# Nanobody design against a Myb/SANT-like protein

A helical tyrosine with arginines for neighbours marked the binding site on the target, a Myb/SANT-like domain-containing protein from Kingdonia uniflora. Every structure and binding effect described here was predicted by computation, not measured.

Target sequence: MPVDKEYPRFFFDQFKVLWFIQQAQYEVDTYGIDGRGMLKLRSFGNIMEKGIQEFQQDVTYRNLRTRWVYLKDMYKTWETLKQLAGEGYDEVTNTFNLTEPRWAEILEVLPKAMRFKFNGLPNREQMTLLFAQI

Starting nanobody: QVQLQESGGGLVQPGGSLRLSCAASGSDIDDYPVGWYRQAPGKQREQVATINLDGETAYADSVKGRFTISRDNAKNTVYLQMNSLKPEDTAVYYCNAREIDDSGKEYESWGQGTQVTVSS

Predicted complex (target, then binder):
Amino acid sequence: MPVDKEYPRFFFDQFKVLWFIQQAQYEVDTYGIDGRGMLKLRSFGNIMEKGIQEFQQDVTYRNLRTRWVYLKDMYKTWETLKQLAGEGYDEVTNTFNLTEPRWAEILEVLPKAMRFKFNGLPNREQMTLLFAQI
Amino acid sequence: QVQLQESGGGLVQPGGSLRLSCAASGSDIDDYPVGWYRQAPGKQREQVATINLDGETAYADSVKGRFTISRDNAKNTVYLQMNSLKPEDTAVYYCNAREIDDSGKEYESWGQGTQVTVSS
Repeated sequence: MPVDKEYPRFFFDQFKVLWFIQQAQYEVDTYGIDGRGMLKLRSFGNIMEKGIQEFQQDVTYRNLRTRWVYLKDMYKTWETLKQLAGEGYDEVTNTFNLTEPRWAEILEVLPKAMRFKFNGLPNREQMTLLFAQI
Repeated sequence: QVQLQESGGGLVQPGGSLRLSCAASGSDIDDYPVGWYRQAPGKQREQVATINLDGETAYADSVKGRFTISRDNAKNTVYLQMNSLKPEDTAVYYCNAREIDDSGKEYESWGQGTQVTVSS
């Protein structure tokens, strides 16, 4: 489908991120992923088409590919942090109960975990379903 | 690969304000983390402020409460609002984008920099 300059530029918000996770889950369930841990090219195409129809915005392959890699990296970082935190992770609140010295130790080896110091993984259930087996 | 162009630097008196702009081309500014860095003569380049894909921001302690990073997706531009400027804020300010390739490997793109000088 040719890109039409008349469509406004697509950009994510919280709603569209969840929407993308849900579409990606369907695609993974249906077609699997490639050997590099990416959605297949056909799956990105399917989501692009649905996104253009749903949002009337210029959804591109780069928009979706970059978001996929970002979400996957965020999940893997969160998963590693849970392992380092052990019993410090509170599954009820989706937060980490760690001392400041322990945070400093963790952040030296996993600086990306800083984003989880005060907040858990956004869309935790959907993200886990999507990325735990990848 | 994104191309970054900074603007808005200049000479300002202590206590003054400036707004820096980082205009992106070649990719969408909200598809990757963007940051402002600065380098004073004889010092190492340091991180000043960052904004991620979800709009979450982080600041160096030395600028918290005085500087604000923001993003305007429609203009494909990231801003740094600098208030209550001090002589120690004098530096070249650089915009940085941390893109991710198809294999998930990060790579950085830098602008040319814009000079900020704070002196009486």

Numbering runs sequentially along each chain and follows no antibody scheme. In the starting model, the binder's CDR2 lay against that tyrosine, Tyr70, and target Arg67 and Arg115. CDR1 met target Arg9 and Asn63, while CDR3 reached target Arg62, Arg65 and Val69. Each round made swaps in the incumbent, the best binder so far, and was judged against it.

Round 1. L53F and D54L, both in CDR2, decreased predicted affinity. Binder Leu53 had rested against target Arg67 and Tyr70, while Asp54 had formed salt bridges with target Arg67 and Arg115 and a hydrogen bond to Tyr70. Leucine cannot make those polar bonds, a plausible cost, but the variant had no reliable pose to confirm it.

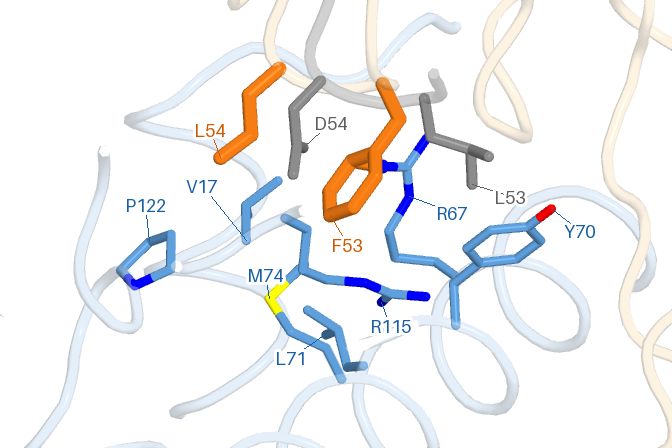
L53F and D54L, with old side chains in gray, new ones in orange and target residues, including Arg67, Tyr70 and Arg115, in blue. These views use one predicted model apiece and draw its polar contacts as dashes; the text counts only contacts that most of the models share.

Round 2. The pairing of L53W with D102Q underperformed in silico. Tryptophan put a bulky ring at the leucine's packing position, and glutamine removed the CDR3 charge that had paired with target Arg65. Either could have been responsible.

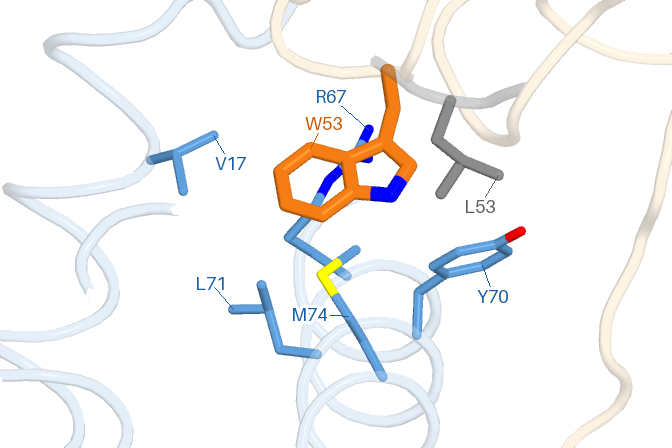
L53W beside target Arg67, Tyr70 and Met74.

Round 3. Predicted affinity decreased with E56K and D102N. Binder Glu56 in CDR2 had formed a salt bridge with target Arg115, as binder Asp102 had with target Arg65. Reversing one charge and neutralizing the other probably suited this basic surface poorly.

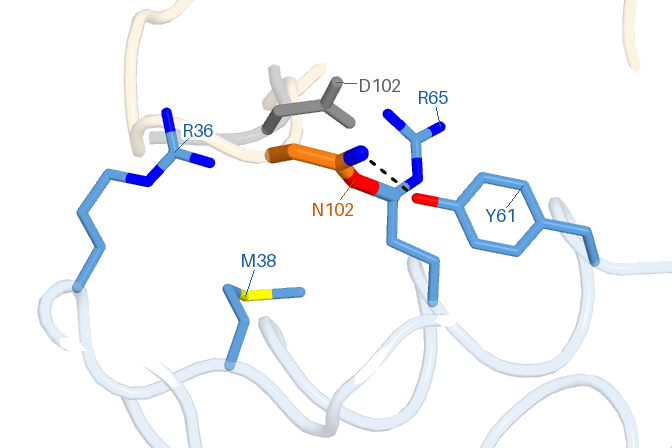
D102N near target Arg36, Met38 and Arg65.

Round 4. N52M, L53R and E106Q together underperformed in silico. Binder Asn52 in CDR2 had only grazed target Tyr70 and Arg115, and Glu106 in CDR3 had no lasting partner. The new arginine may have been repelled by target Arg67, though its effect was not isolated.

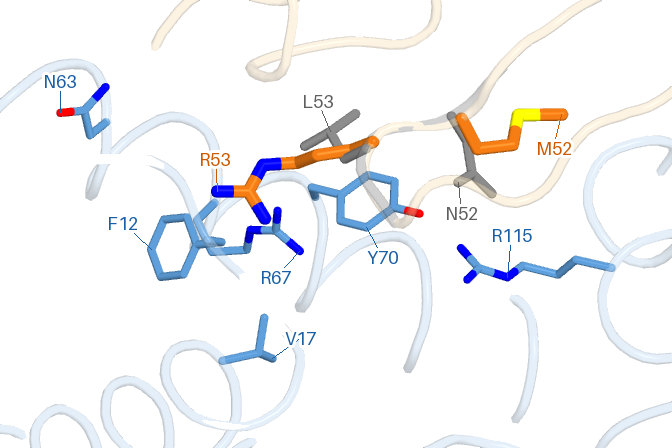
L53R and N52M laid onto the earlier design's pose, with target Arg67, Tyr70 and Arg115.

Round 5. N52M alone also decreased predicted affinity. The asparagine's faint contacts did little to explain this, and the variant could not be placed with confidence. A longer, nonpolar side chain may have fitted badly beside the charge of target Arg115.

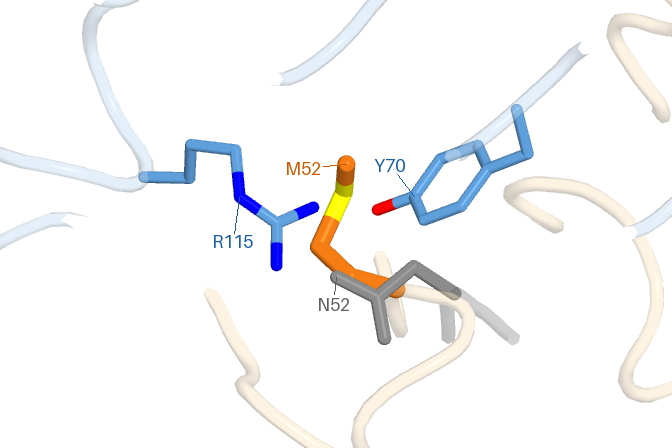
N52M next to target Tyr70 and Arg115.

Round 6. With L53E, the binder underperformed in silico. An acid might seem a natural partner for target Arg67, but leucine had been packing against that residue and Tyr70. The result suggested that this spot needed nonpolar surface more than another charge.

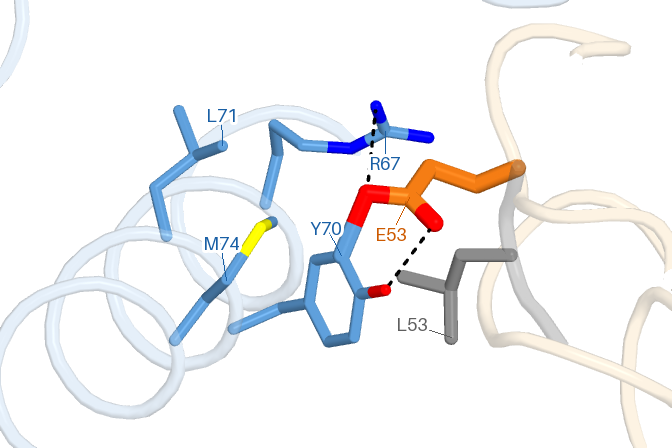
L53E among target Arg67, Tyr70, Leu71 and Met74.

Round 7. L53S decreased predicted affinity. Serine is small and polar, and probably could not cover target Arg67 and Tyr70 as leucine had. Together with the glutamate result, this pointed to the value of hydrophobic packing here.

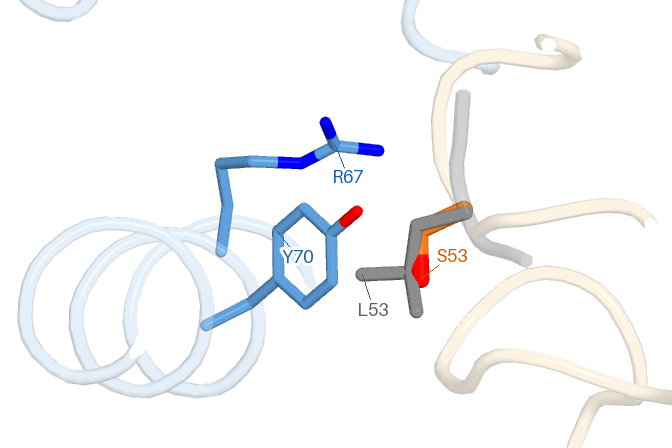
L53S with target Arg67 and Tyr70.

Round 8. A variant carrying S27Q, D30E and D54P underperformed in silico. In CDR1, Ser27 had merely brushed target Arg62, and Asp30 had skimmed target Phe11 and Phe12. Proline was the likeliest cause, since it removed binder Asp54's salt bridges and restricts the backbone, but the swaps were not separated.

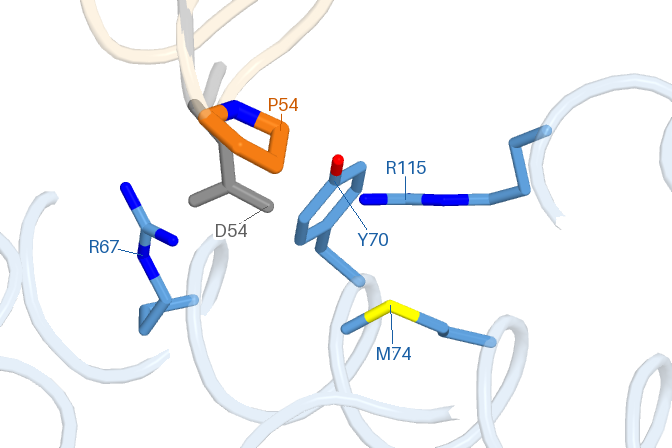
D54P superimposed on the earlier design's pose, near target Arg67, Tyr70 and Arg115.

Round 9. D28L, D31S and G104V decreased predicted affinity. In CDR1, Asp28 had formed a salt bridge with target Arg9, and both it and Asp31 had hydrogen-bonded to target Asn63. Gly104 in CDR3 had no stable contact. Losing the acids may have undone CDR1's polar attachment, although valine could also have strained CDR3.

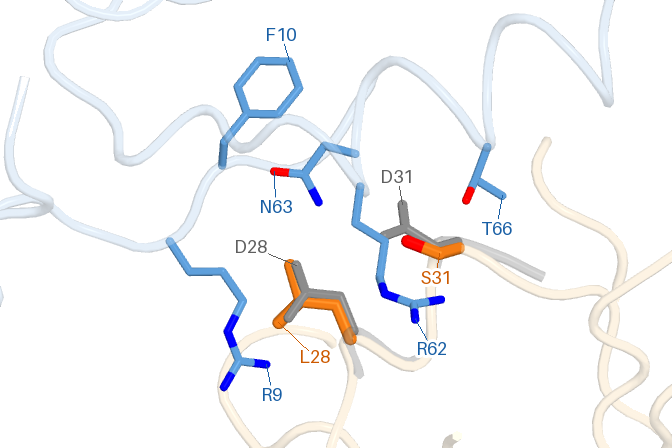
D31S and D28L laid onto the earlier design's pose, with target Arg9, Arg62 and Asn63.

Round 10. N52I underperformed in silico. A branched hydrocarbon replaced the amide that had lightly touched target Tyr70 and Arg115, and no dependable pose emerged. As with methionine, nonpolar bulk appeared unwelcome at this position.

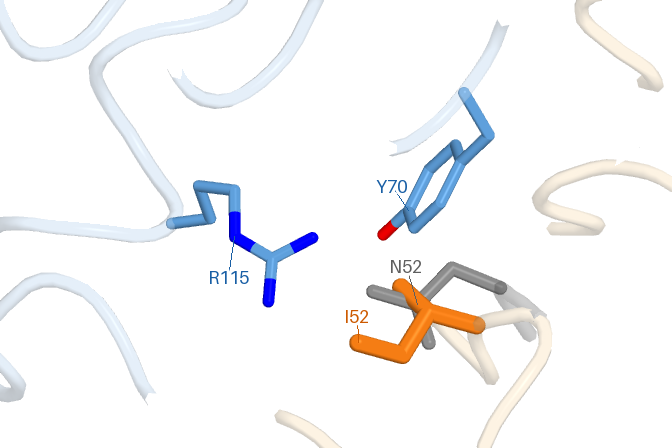
N52I beside target Tyr70 and Arg115.

Round 11. Predicted affinity decreased when D30W was combined with D54M. Tryptophan added bulk at a marginal contact with target Phe11, while methionine could not reproduce the aspartate's salt bridges to target Arg67 and Arg115. The lost charge was again a reasonable but unproven explanation.

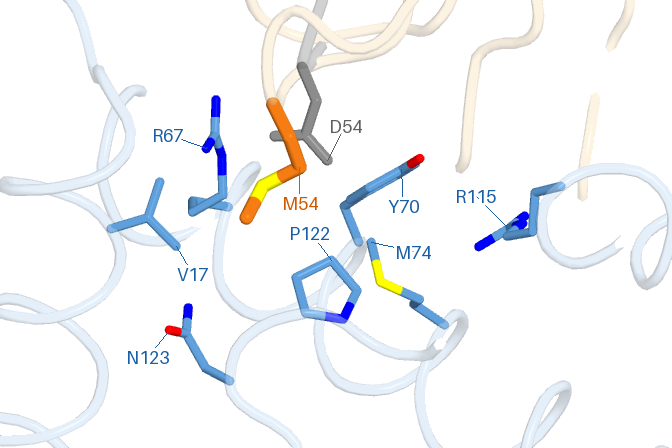
D54M near target Arg67, Tyr70, Met74 and Arg115.

Round 12. D31E with E56V underperformed in silico. The first swap lengthened the acid that had bonded to target Asn63, and the second removed a salt bridge to target Arg115. Without a trustworthy pose, the loss could not be assigned to either.

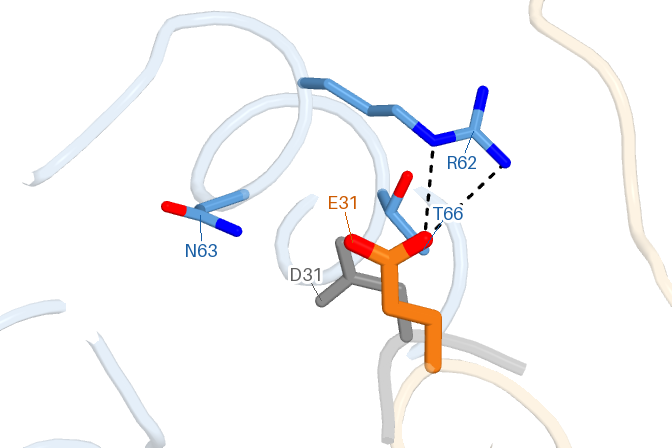
D31E with target Arg62, Asn63 and Thr66.

Round 13. L53I and D54E decreased predicted affinity. Both swaps preserved the chemistry facing target Arg67, Tyr70 and Arg115, but one moved a branch point and the other extended an acid. This part of CDR2 therefore seemed sensitive to shape as well as charge.

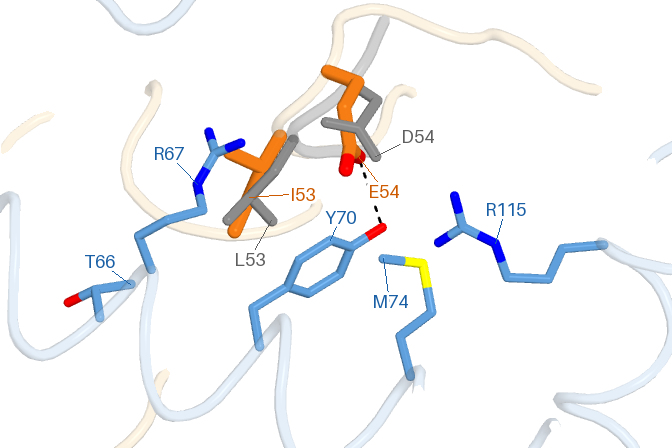
D54E and L53I beside target Arg67, Tyr70 and Arg115.

Round 14. D28S, I100E and E106P underperformed in silico, leaving the starting design as the incumbent. Serine gave up the salt bridge to target Arg9. Glutamate put a charge where CDR3's Ile100 had leaned on target Val69, and proline may have distorted that loop. Any of these could have contributed.

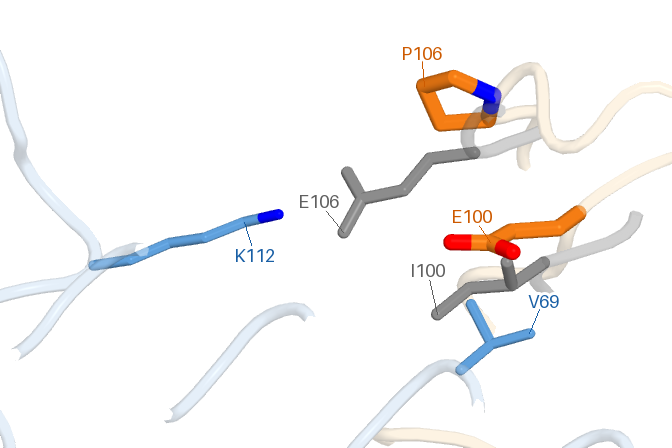
I100E and E106P placed on the earlier design's pose, with target Val69 and Lys112.

Round 15. D31E and N52D increased predicted affinity, and the variant became the incumbent. Where the shorter aspartate had bonded to target Asn63, binder Glu31 lay against target Arg62 and Thr66 and formed a salt bridge with Arg62. Binder Asp52 turned a glancing contact into packing and a hydrogen bond with target Tyr70, plus a salt bridge to Arg115. Binder Asp54 lost those same interactions, so its neighbour had effectively taken them over. A short acid apparently suited position 52, though neither swap was tested alone.

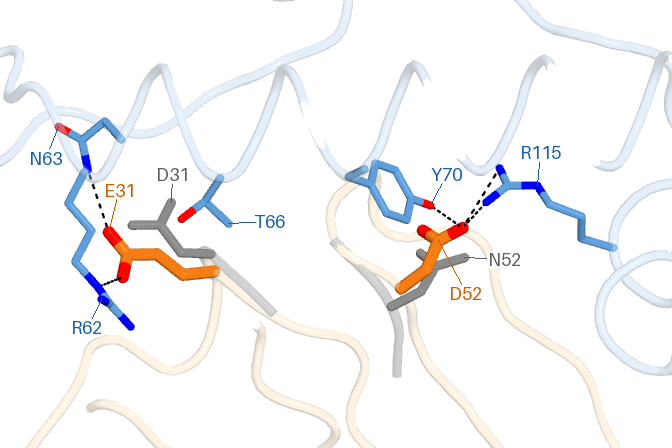
D31E and N52D with target Arg62, Thr66, Tyr70 and Arg115.

Round 16. E99L sharply decreased predicted affinity and was dropped. Glu99 in CDR3 had formed a salt bridge with target Arg62, and with leucine there the binder had no convincing pose. This single swap strongly suggested that the charge pair mattered, even with binder Glu31 available to the same arginine.

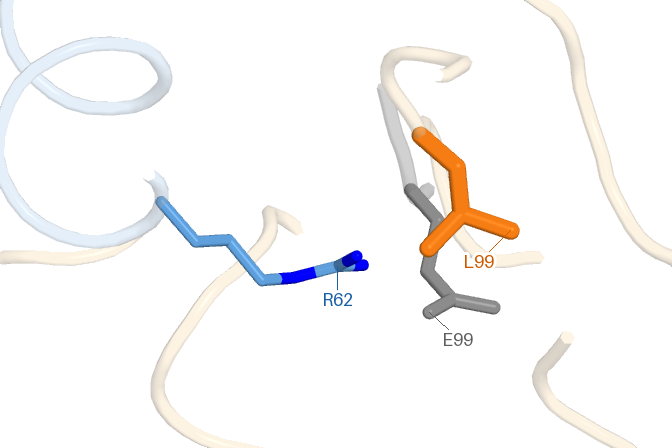
E99L next to target Arg62.

Round 17. E56V outperformed the incumbent in silico by a wide margin and was kept. By then binder Glu56 only skimmed target Arg115 and Asn119, and valine did likewise, so local contacts did not explain the gain. In the framework, Gln47 gained a hydrogen bond to the backbone of target Pro111 and packing with target Met114, while binder Asp61 settled against target Glu100. Binder Asp30 and Asn73 lost their packing with target Phe11, as did binder Glu31 with target Arg62. The same swap had been part of a losing pair in round 12, perhaps because Glu56 became dispensable only once binder Asp52 engaged Arg115.

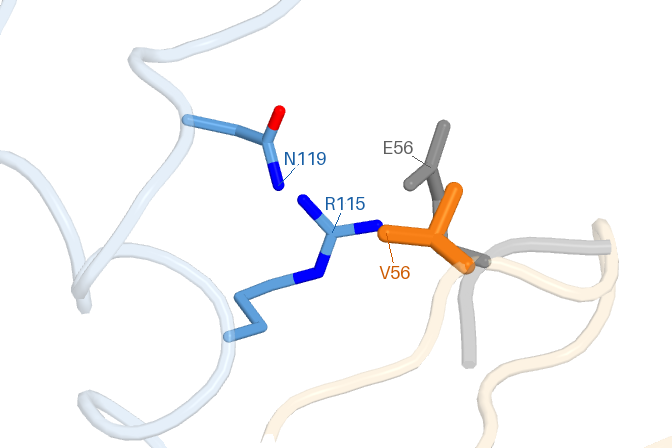
E56V near target Arg115 and Asn119.

Round 18. Predicted affinity increased with D30S, A58N and I100L, and all were kept. Binder Ser30 packed against target Phe11, which the aspartate had hardly reached, and Asn58 in CDR2 retained alanine's contact with target Met114. Binder Leu100 still rested on target Val69 and Asp73 and regained a backbone hydrogen bond to Arg65. The pose shifted, with binder Glu31 and Tyr32 hydrogen-bonding to target Asn63 and Arg62 respectively, and binder Asp54 recovering its salt bridge to Arg115. Binder Pro33 left target Tyr70, and Gln47 lost its new contacts. No single swap could be credited.

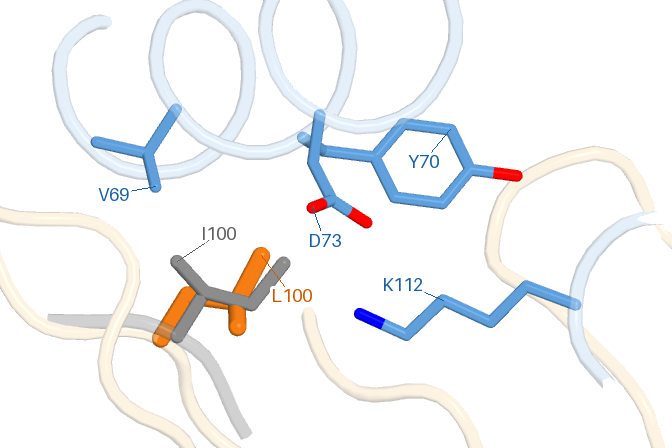
I100L among target Val69, Tyr70, Asp73 and Lys112.

The round 18 design was the best overall and far outperformed the start in silico, with a confidently predicted interface. It carried D30S, D31E, N52D, E56V, A58N and I100L.

Final nanobody: QVQLQESGGGLVQPGGSLRLSCAASGSDISEYPVGWYRQAPGKQREQVATIDLDGVTNYADSVKGRFTISRDNAKNTVYLQMNSLKPEDTAVYYCNARELDDSGKEYESWGQGTQVTVSS

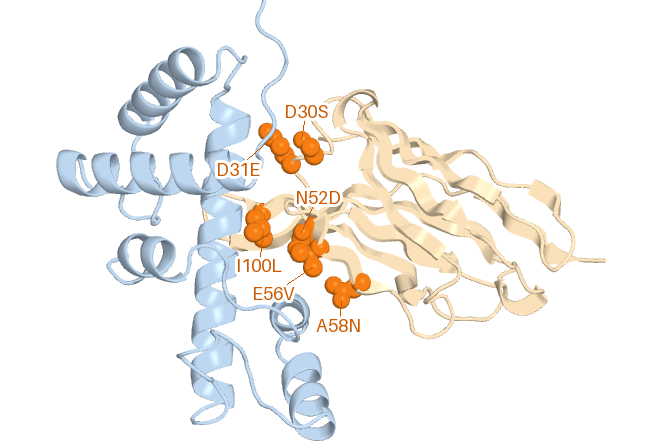
The whole final complex, with the target in pale blue, the binder in pale orange and side chains that differ from the start as orange spheres.

The predictions favored a binder that met this target's arginines with well-placed acids. Binder Asp28 paired with target Arg9, Asp52 with Arg115, Asp54 with Arg67 and Arg115, Glu99 with Arg62, and Asp102 with Arg36 and Arg65. Of these, Glu99 had the most direct support. They also favored aliphatic packing, from binder Leu53 against target Arg67 and Tyr70 and from binder Leu100 against target Val69, alongside glutamate at binder position 31 and, once Asp52 was present, valine at 56. The changes to avoid, on these predictions, were nonpolar bulk at binder position 52, polar replacements for Leu53 and loss of the acid at 99. Swaps at 28, 54 and 102 also looked risky, although they were only tried in combination.